User: What is the target, and where does the binder sit?

Advisor: It is a DUF4440 domain-containing protein from Rhizobium. The site spans parts of its helices, strands and loops, mixing nonpolar and charged side chains.

User: Here is the target sequence: MNRQTAETIIALEQCLHQPAIRTAQDRVTHLLAEDFIEFGSSGRIFDRQTTVAALAAETPSVPDERLETLDYVVKELAGEVVLITYRARRTGSWTGSIRETLRSSIWAFRDGRWQMIFHQGTIVPSA

And the starting minibinder, of 89 residues: SSRNMEISEEEVRRRIEELADSLTPDSDPDEALDRFEESLGGKISLEDLAEIMDIYVIENADADEPLGNSPKIQRLRRVLARLQERARQ

What kind of evidence is there?

Advisor: All structures and shifts in binding are computed, with no measurement to confirm them. Each candidate carries edits to the binder and is compared with the parent, the best design so far.

User: What does G68Y do?

Advisor: Predicted binding is about unchanged, so the parent stays. The loop glycine only grazes target R22 and R103, whereas tyrosine hydrogen-bonds to target H17 and rests against target L67 and R103. Binder Q74 loses its hydrogen bond to target T59, which may offset the gain.

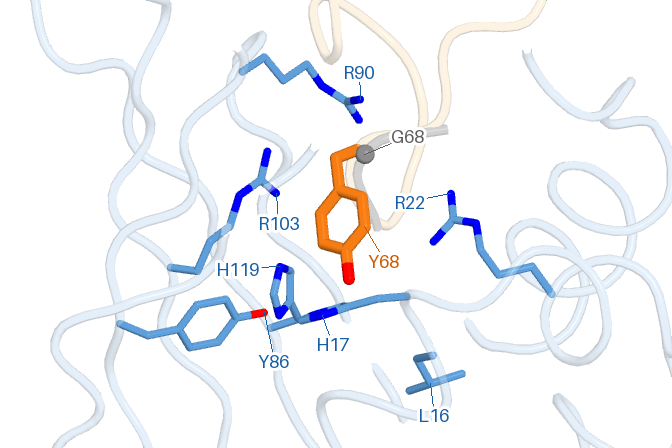
G68Y near target H17, R22 and R103, with the old side chain gray, the new one orange and target residues blue. Each close-up shows one of several predicted models, with close polar atoms joined by dashes; the description keeps to bonds found in a majority of the models.

User: And N69H+R88L?

Advisor: This candidate ranks level with the parent and is not kept. In the loop, histidine retains the hydrogen bond to target E58 but gives up target A54 and L55. In helix 4, leucine touches target W94 as arginine does, suggesting that this contact needs no charge.

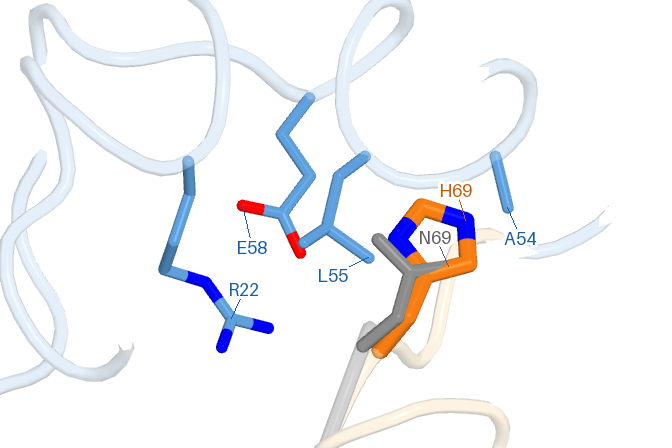
N69H beside target A54, L55 and E58.

User: How does Q84M fare?

Advisor: It is predicted to bind much more tightly and becomes the parent. The helix 4 glutamine hydrogen-bonds to target S93 and touches W94; methionine lies against both without that bond. A flexible nonpolar chain probably suits the tryptophan ring better. Binder E47 also gains contact with target W94, and binder D54 a hydrogen bond to its backbone.

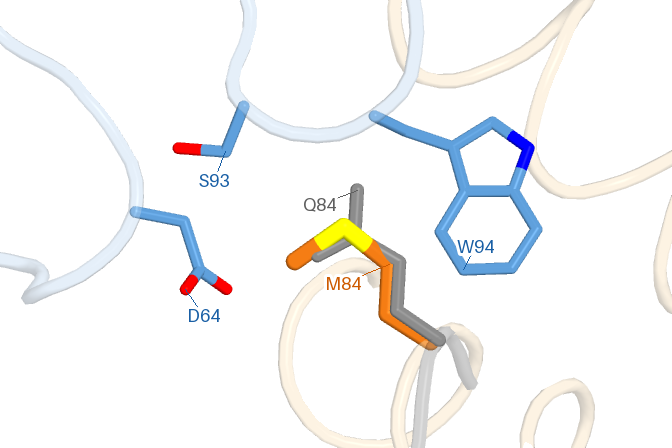
Q84M with target D64, S93 and W94.

User: What about D54F+G68D+Q74H?

Advisor: It ranks far lower and is dropped. No reliable pose emerges, so only the old contacts offer clues. In helix 3, binder D54 hydrogen-bonds to target W94 and T95, which a phenylalanine side chain cannot do. Replacing the loop glycine, or the glutamine bonded to target T59, may also contribute.

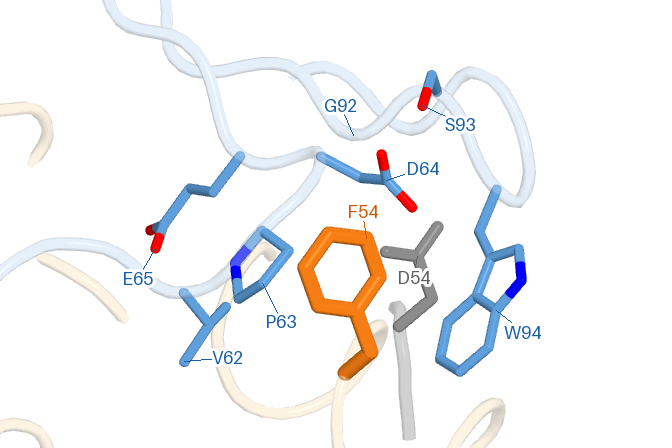
D54F near target G92, S93 and W94.

User: What happens with I58Q+E65V+L67A?

Advisor: Predicted binding is greatly reduced, and the parent stands. Binder L67 sits among target L16, T51, L55, M116 and H119; alanine instead touches target F46, and the binder shifts. Glutamine 58 trades contact with target R90, T91 and G92 for a hydrogen bond to S97, while valine 65 forfeits a salt bridge to target R103. Lost nonpolar contact is a plausible cause, but no edit is isolated.

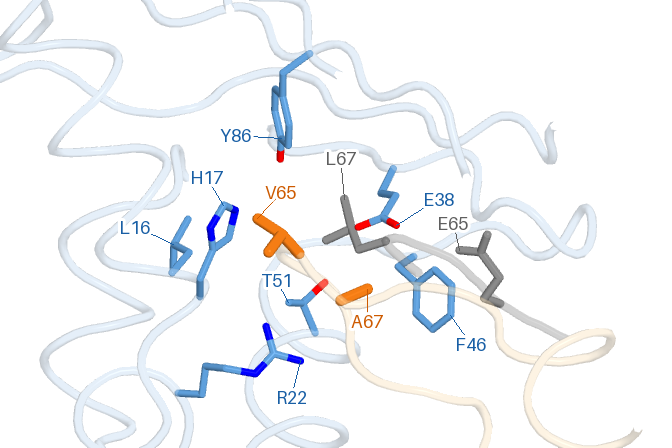
E65V+L67A near target L16, H17 and F46, with the old binder overlaid on the new pose.

User: And A50E+L67I+L80F?

Advisor: This candidate ranks far lower and is discarded, with no dependable pose to inspect. A50E puts a charge where alanine meets target W94, L67I reshapes the side chain beside target L16 and M116, and L80F enlarges a helix 4 residue lacking steady target contact. Any of them could be responsible.

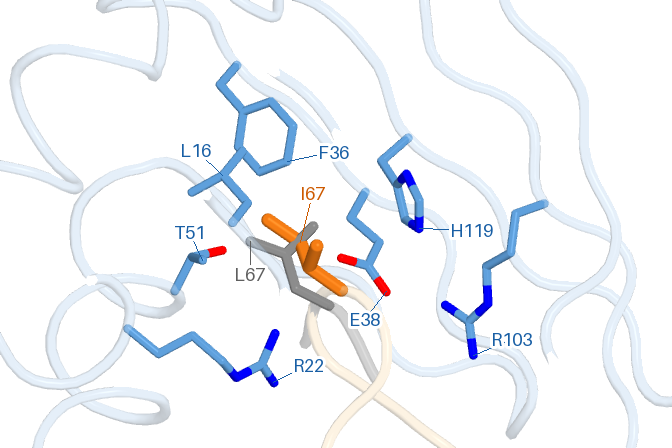
L67I among target L16, T51 and H119.

User: What comes of D54N+I58K?

Advisor: The pair is predicted to destabilize the complex severely and is not kept. Its placement is uncertain. Asparagine removes the charge facing the backbone of target W94 and T95, and lysine brings a positive charge to where isoleucine meets target R90 and R99. Both could plausibly hurt.

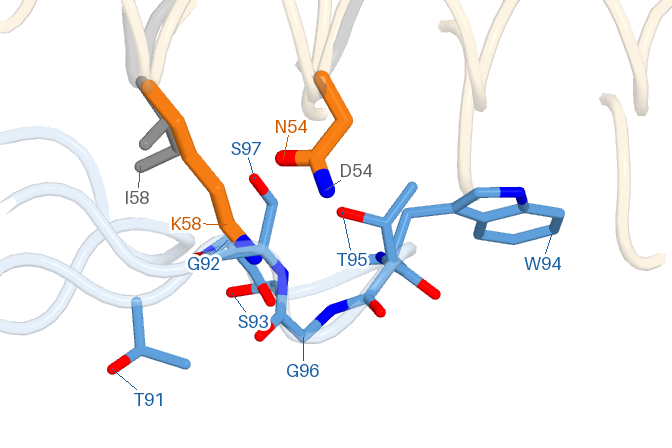
D54N+I58K overlaid on the earlier design's pose, near target G92, W94 and T95.

User: How about Q74D?

Advisor: There is little change in predicted binding, so glutamine stays. Aspartate loses the hydrogen bond to the target T59 backbone and sits near the like-charged target E58. A new backbone hydrogen bond from binder D62 to target S41 may compensate.

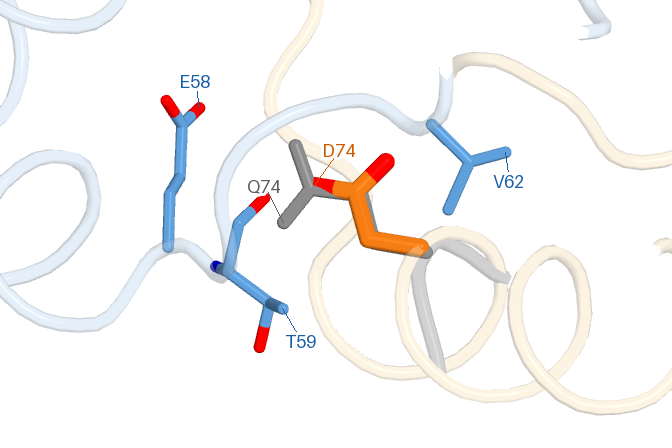
Q74D beside target E58, T59 and V62.

User: What does D54E+E65S do?

Advisor: It ranks about the same and is not adopted. Glutamate preserves the aspartate's hydrogen bonds and also reaches the target S93 backbone. Serine gives up links to target S41 and R103 but removes a like-charge encounter with target E38, while binder D64 gains hydrogen bonds to target S42. Gains and losses seem to balance.

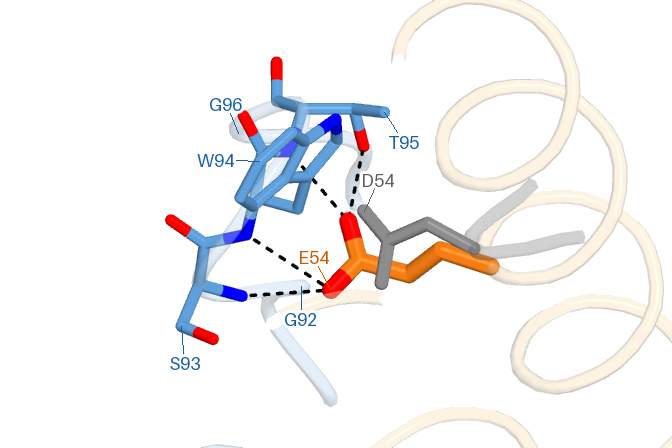
D54E with target S93, W94 and T95.

User: And E47Q+I58S?

Advisor: Predicted binding falls sharply, no trustworthy pose appears, and the parent remains. In the parent, E47 touches target W94, and I58 lies across target R90, T91, G92 and R99. Small, polar serine probably covers that surface poorly, though its effect cannot be separated from E47Q.

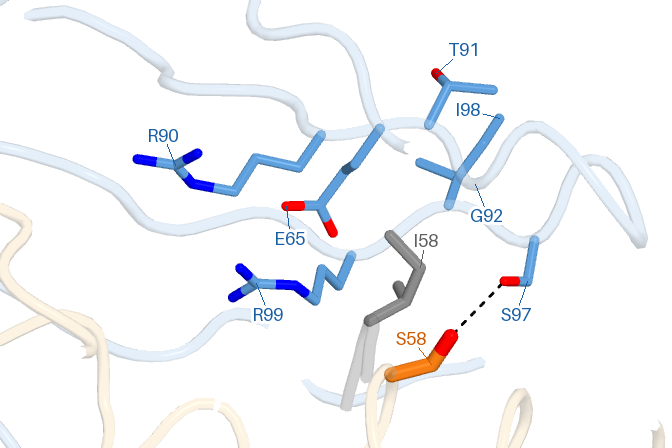
I58S near target R90, G92 and R99.

User: What about N69Y+Q74R+R78Y?

Advisor: It is predicted to bind more weakly and is set aside. Tyrosine 69 loses the hydrogen bond to target E58, and arginine 74 swaps one with target T59 for a salt bridge to target E65. Tyrosine 78 adds bonds to the backbone of target P60 and S61. Given those gains, the contacts do not readily explain the decline.

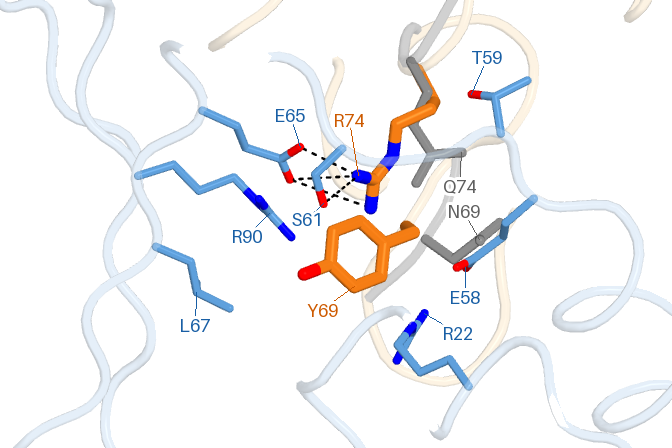
N69Y+Q74R with target E58, T59, E65 and R90.

User: How does D64L+E65D+M84L fare?

Advisor: It ranks far below the parent and is dropped. The binder shifts, with leucine 64 taking the place among target L16, T51, M116 and H119 that binder L67 holds in the parent. Aspartate 65 pairs with target R22 but nears target E58, and leucine 84 keeps target W94 while losing S93. Helix 3 also loses contacts with target G92 and W94, so a competing leucine may be pulling the binder out of register.

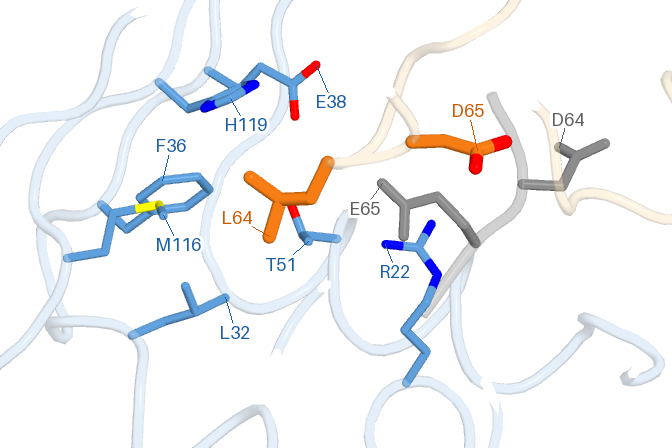
D64L+E65D near target R22, M116 and H119, with the old binder overlaid on the new pose.

User: What does L67A do alone?

Advisor: It is predicted to bind far more weakly, so leucine stays. Alanine keeps the backbone hydrogen bond to target E38, but loses the one to target R22 and the contacts in the pocket around L16 and M116. The binder moves, and its P66 leaves target F46 and A54. This single edit suggests that leucine's bulk anchors the loop.

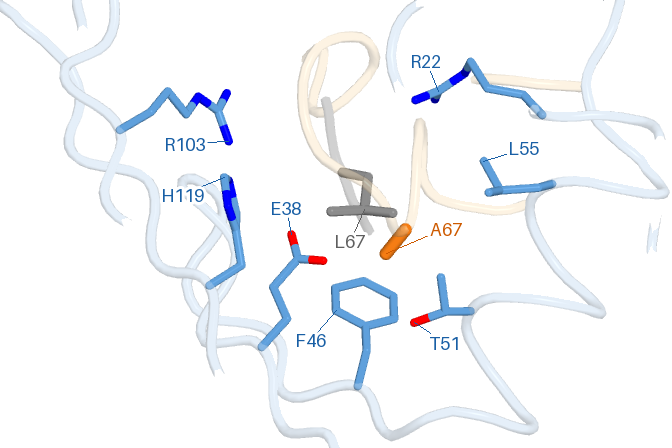
L67A among target R22, E38, F46 and H119.

User: And I58L+Q74N?

Advisor: Predicted binding is improved, making this the parent. Leucine keeps isoleucine's contacts and adds target S97, while asparagine retains the hydrogen bond to target T59 and leans on it instead of target E58. Binder D62 and D64 gain backbone hydrogen bonds to target S41 and R44, respectively. Similar chemistry in a different shape may fit better, but neither edit can take sole credit.

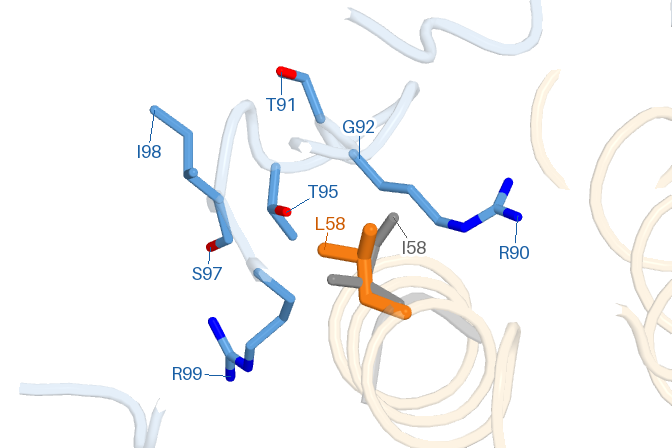
I58L beside target R90, S97 and R99.

User: What happens with E47G+D54E+E65S?

Advisor: The combination is predicted to stabilize the complex and is carried forward. Glycine 47 makes a backbone hydrogen bond to target W94, replacing glutamate's contact. Glutamate 54 maintains the bonds to target S93, W94 and T95, and position 65 hardly engages the target before or after. D54E+E65S is neutral on the earlier parent, which hints at a role for E47G, but the background differs too.

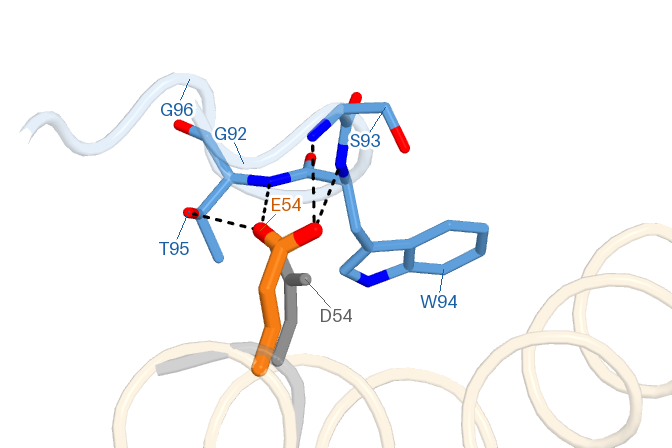
D54E alongside target G92, S93, W94 and T95.

User: How about L67A+R75L?

Advisor: This candidate ranks far lower and is rejected. Alanine again vacates the pocket around target L16 and M116, and the binder shifts. Leucine 75 loses arginine's hydrogen bond to target T59, and binder E59 loses a salt bridge to target R99. Judging from L67A alone, that edit could account for much of the drop.

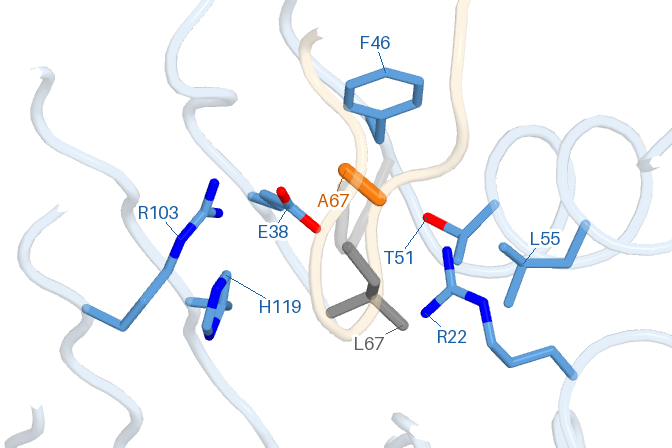
L67A near target E38, F46, T51 and H119.

User: What comes of E54N+R78L?

Advisor: Much weaker binding is predicted, and the parent stays. The pose is unresolved. Asparagine is shorter than glutamate and neutral, so it may hold target S93, W94 and T95 poorly. R78L also alters a helix 4 residue touching target V62, leaving the cause uncertain.

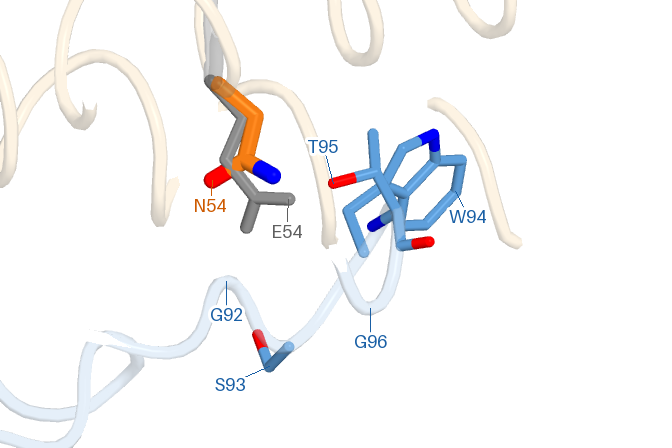
E54N overlaid on the earlier design's pose, beside target S93, W94 and T95.

User: And D64N+L67I?

Advisor: Predicted binding is essentially unchanged, and the edits are not kept. Asparagine retains the backbone hydrogen bond to target S42, though not the side-chain one. Isoleucine loses target T51, M116 and H119 but keeps L16 and the backbone bonds to R22 and E38. It seems bulky enough to hold the loop, so the fall with A50E+L67I+L80F may owe more to the other edits.

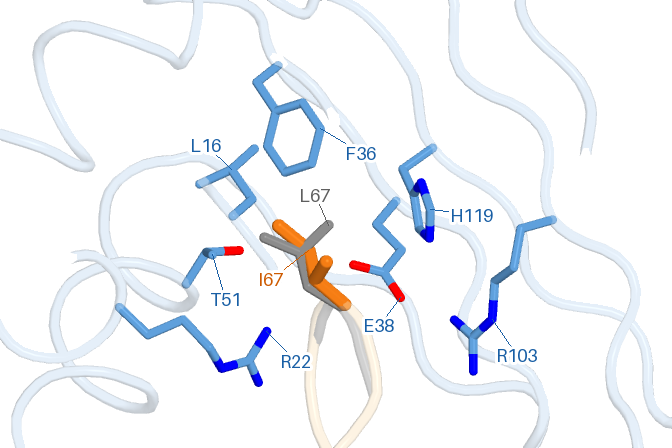
L67I with target L16, R22 and E38.

User: What does E54Y do?

Advisor: It is predicted to destabilize the complex greatly, so glutamate stays. There is no credible pose for tyrosine. The parent's carboxylate gathers hydrogen bonds from the backbone of target S93, W94 and T95 and from the T95 side chain, an arrangement a bulky neutral ring probably cannot reproduce.

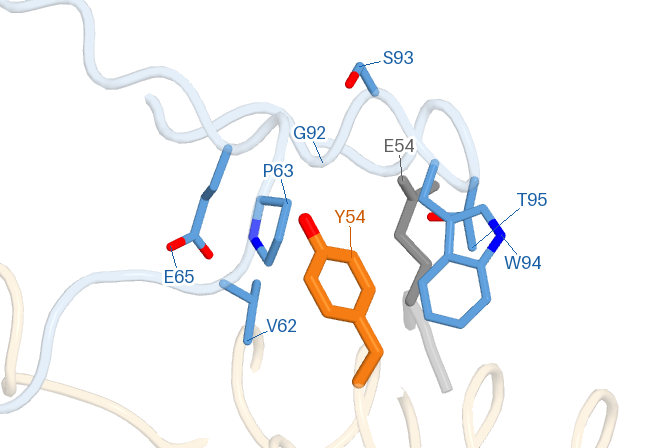
E54Y near target G92, S93, W94 and T95.

User: Which design is best overall?

Advisor: The one carrying E47G+D54E+I58L+E65S+Q74N+Q84M. It ranks far higher than the start, and its interface is modelled with confidence.

Its sequence is: SSRNMEISEEEVRRRIEELADSLTPDSDPDEALDRFEESLGGKISLGDLAEIMEIYVLENADADSPLGNSPKINRLRRVLARLMERARQ

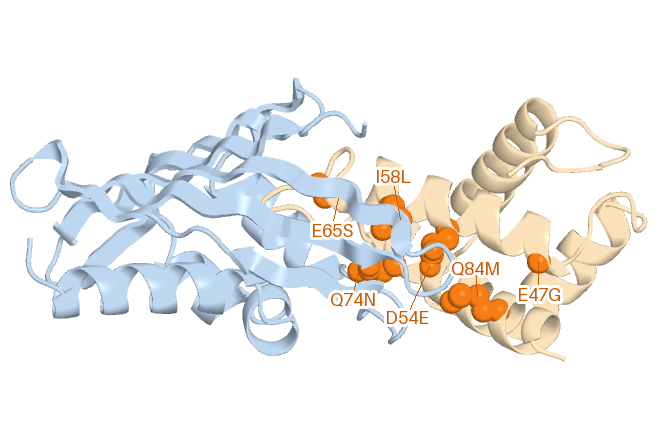
The whole final complex, with the target pale blue, the binder pale orange and side chains that differ from the start as orange spheres.

User: What does this target want from a binder?

Advisor: The predictions favor gripping the target's W94 loop while filling the pocket around its L16 and M116. At the loop, they favor aspartate or glutamate at binder position 54 to accept hydrogen bonds, and methionine at 84 against the tryptophan, the only gain traced to a single edit. In the pocket, they favor a large aliphatic residue at binder 67, leucine or possibly isoleucine, with its backbone bonded to target R22 and E38.

Between these, they favor leucine or isoleucine at binder 58 against target R90 and R99, with binder E59 and D62 forming salt bridges nearby in the final model. Binder positions 65, 68, 69, 74 and 88 each appear to tolerate some change.

The predictions argue against alanine at binder 67 and tyrosine at 54. On the less direct evidence of combined edits, they also disfavor asparagine or phenylalanine at 54, polar or charged residues at 58, and a competing leucine at 64.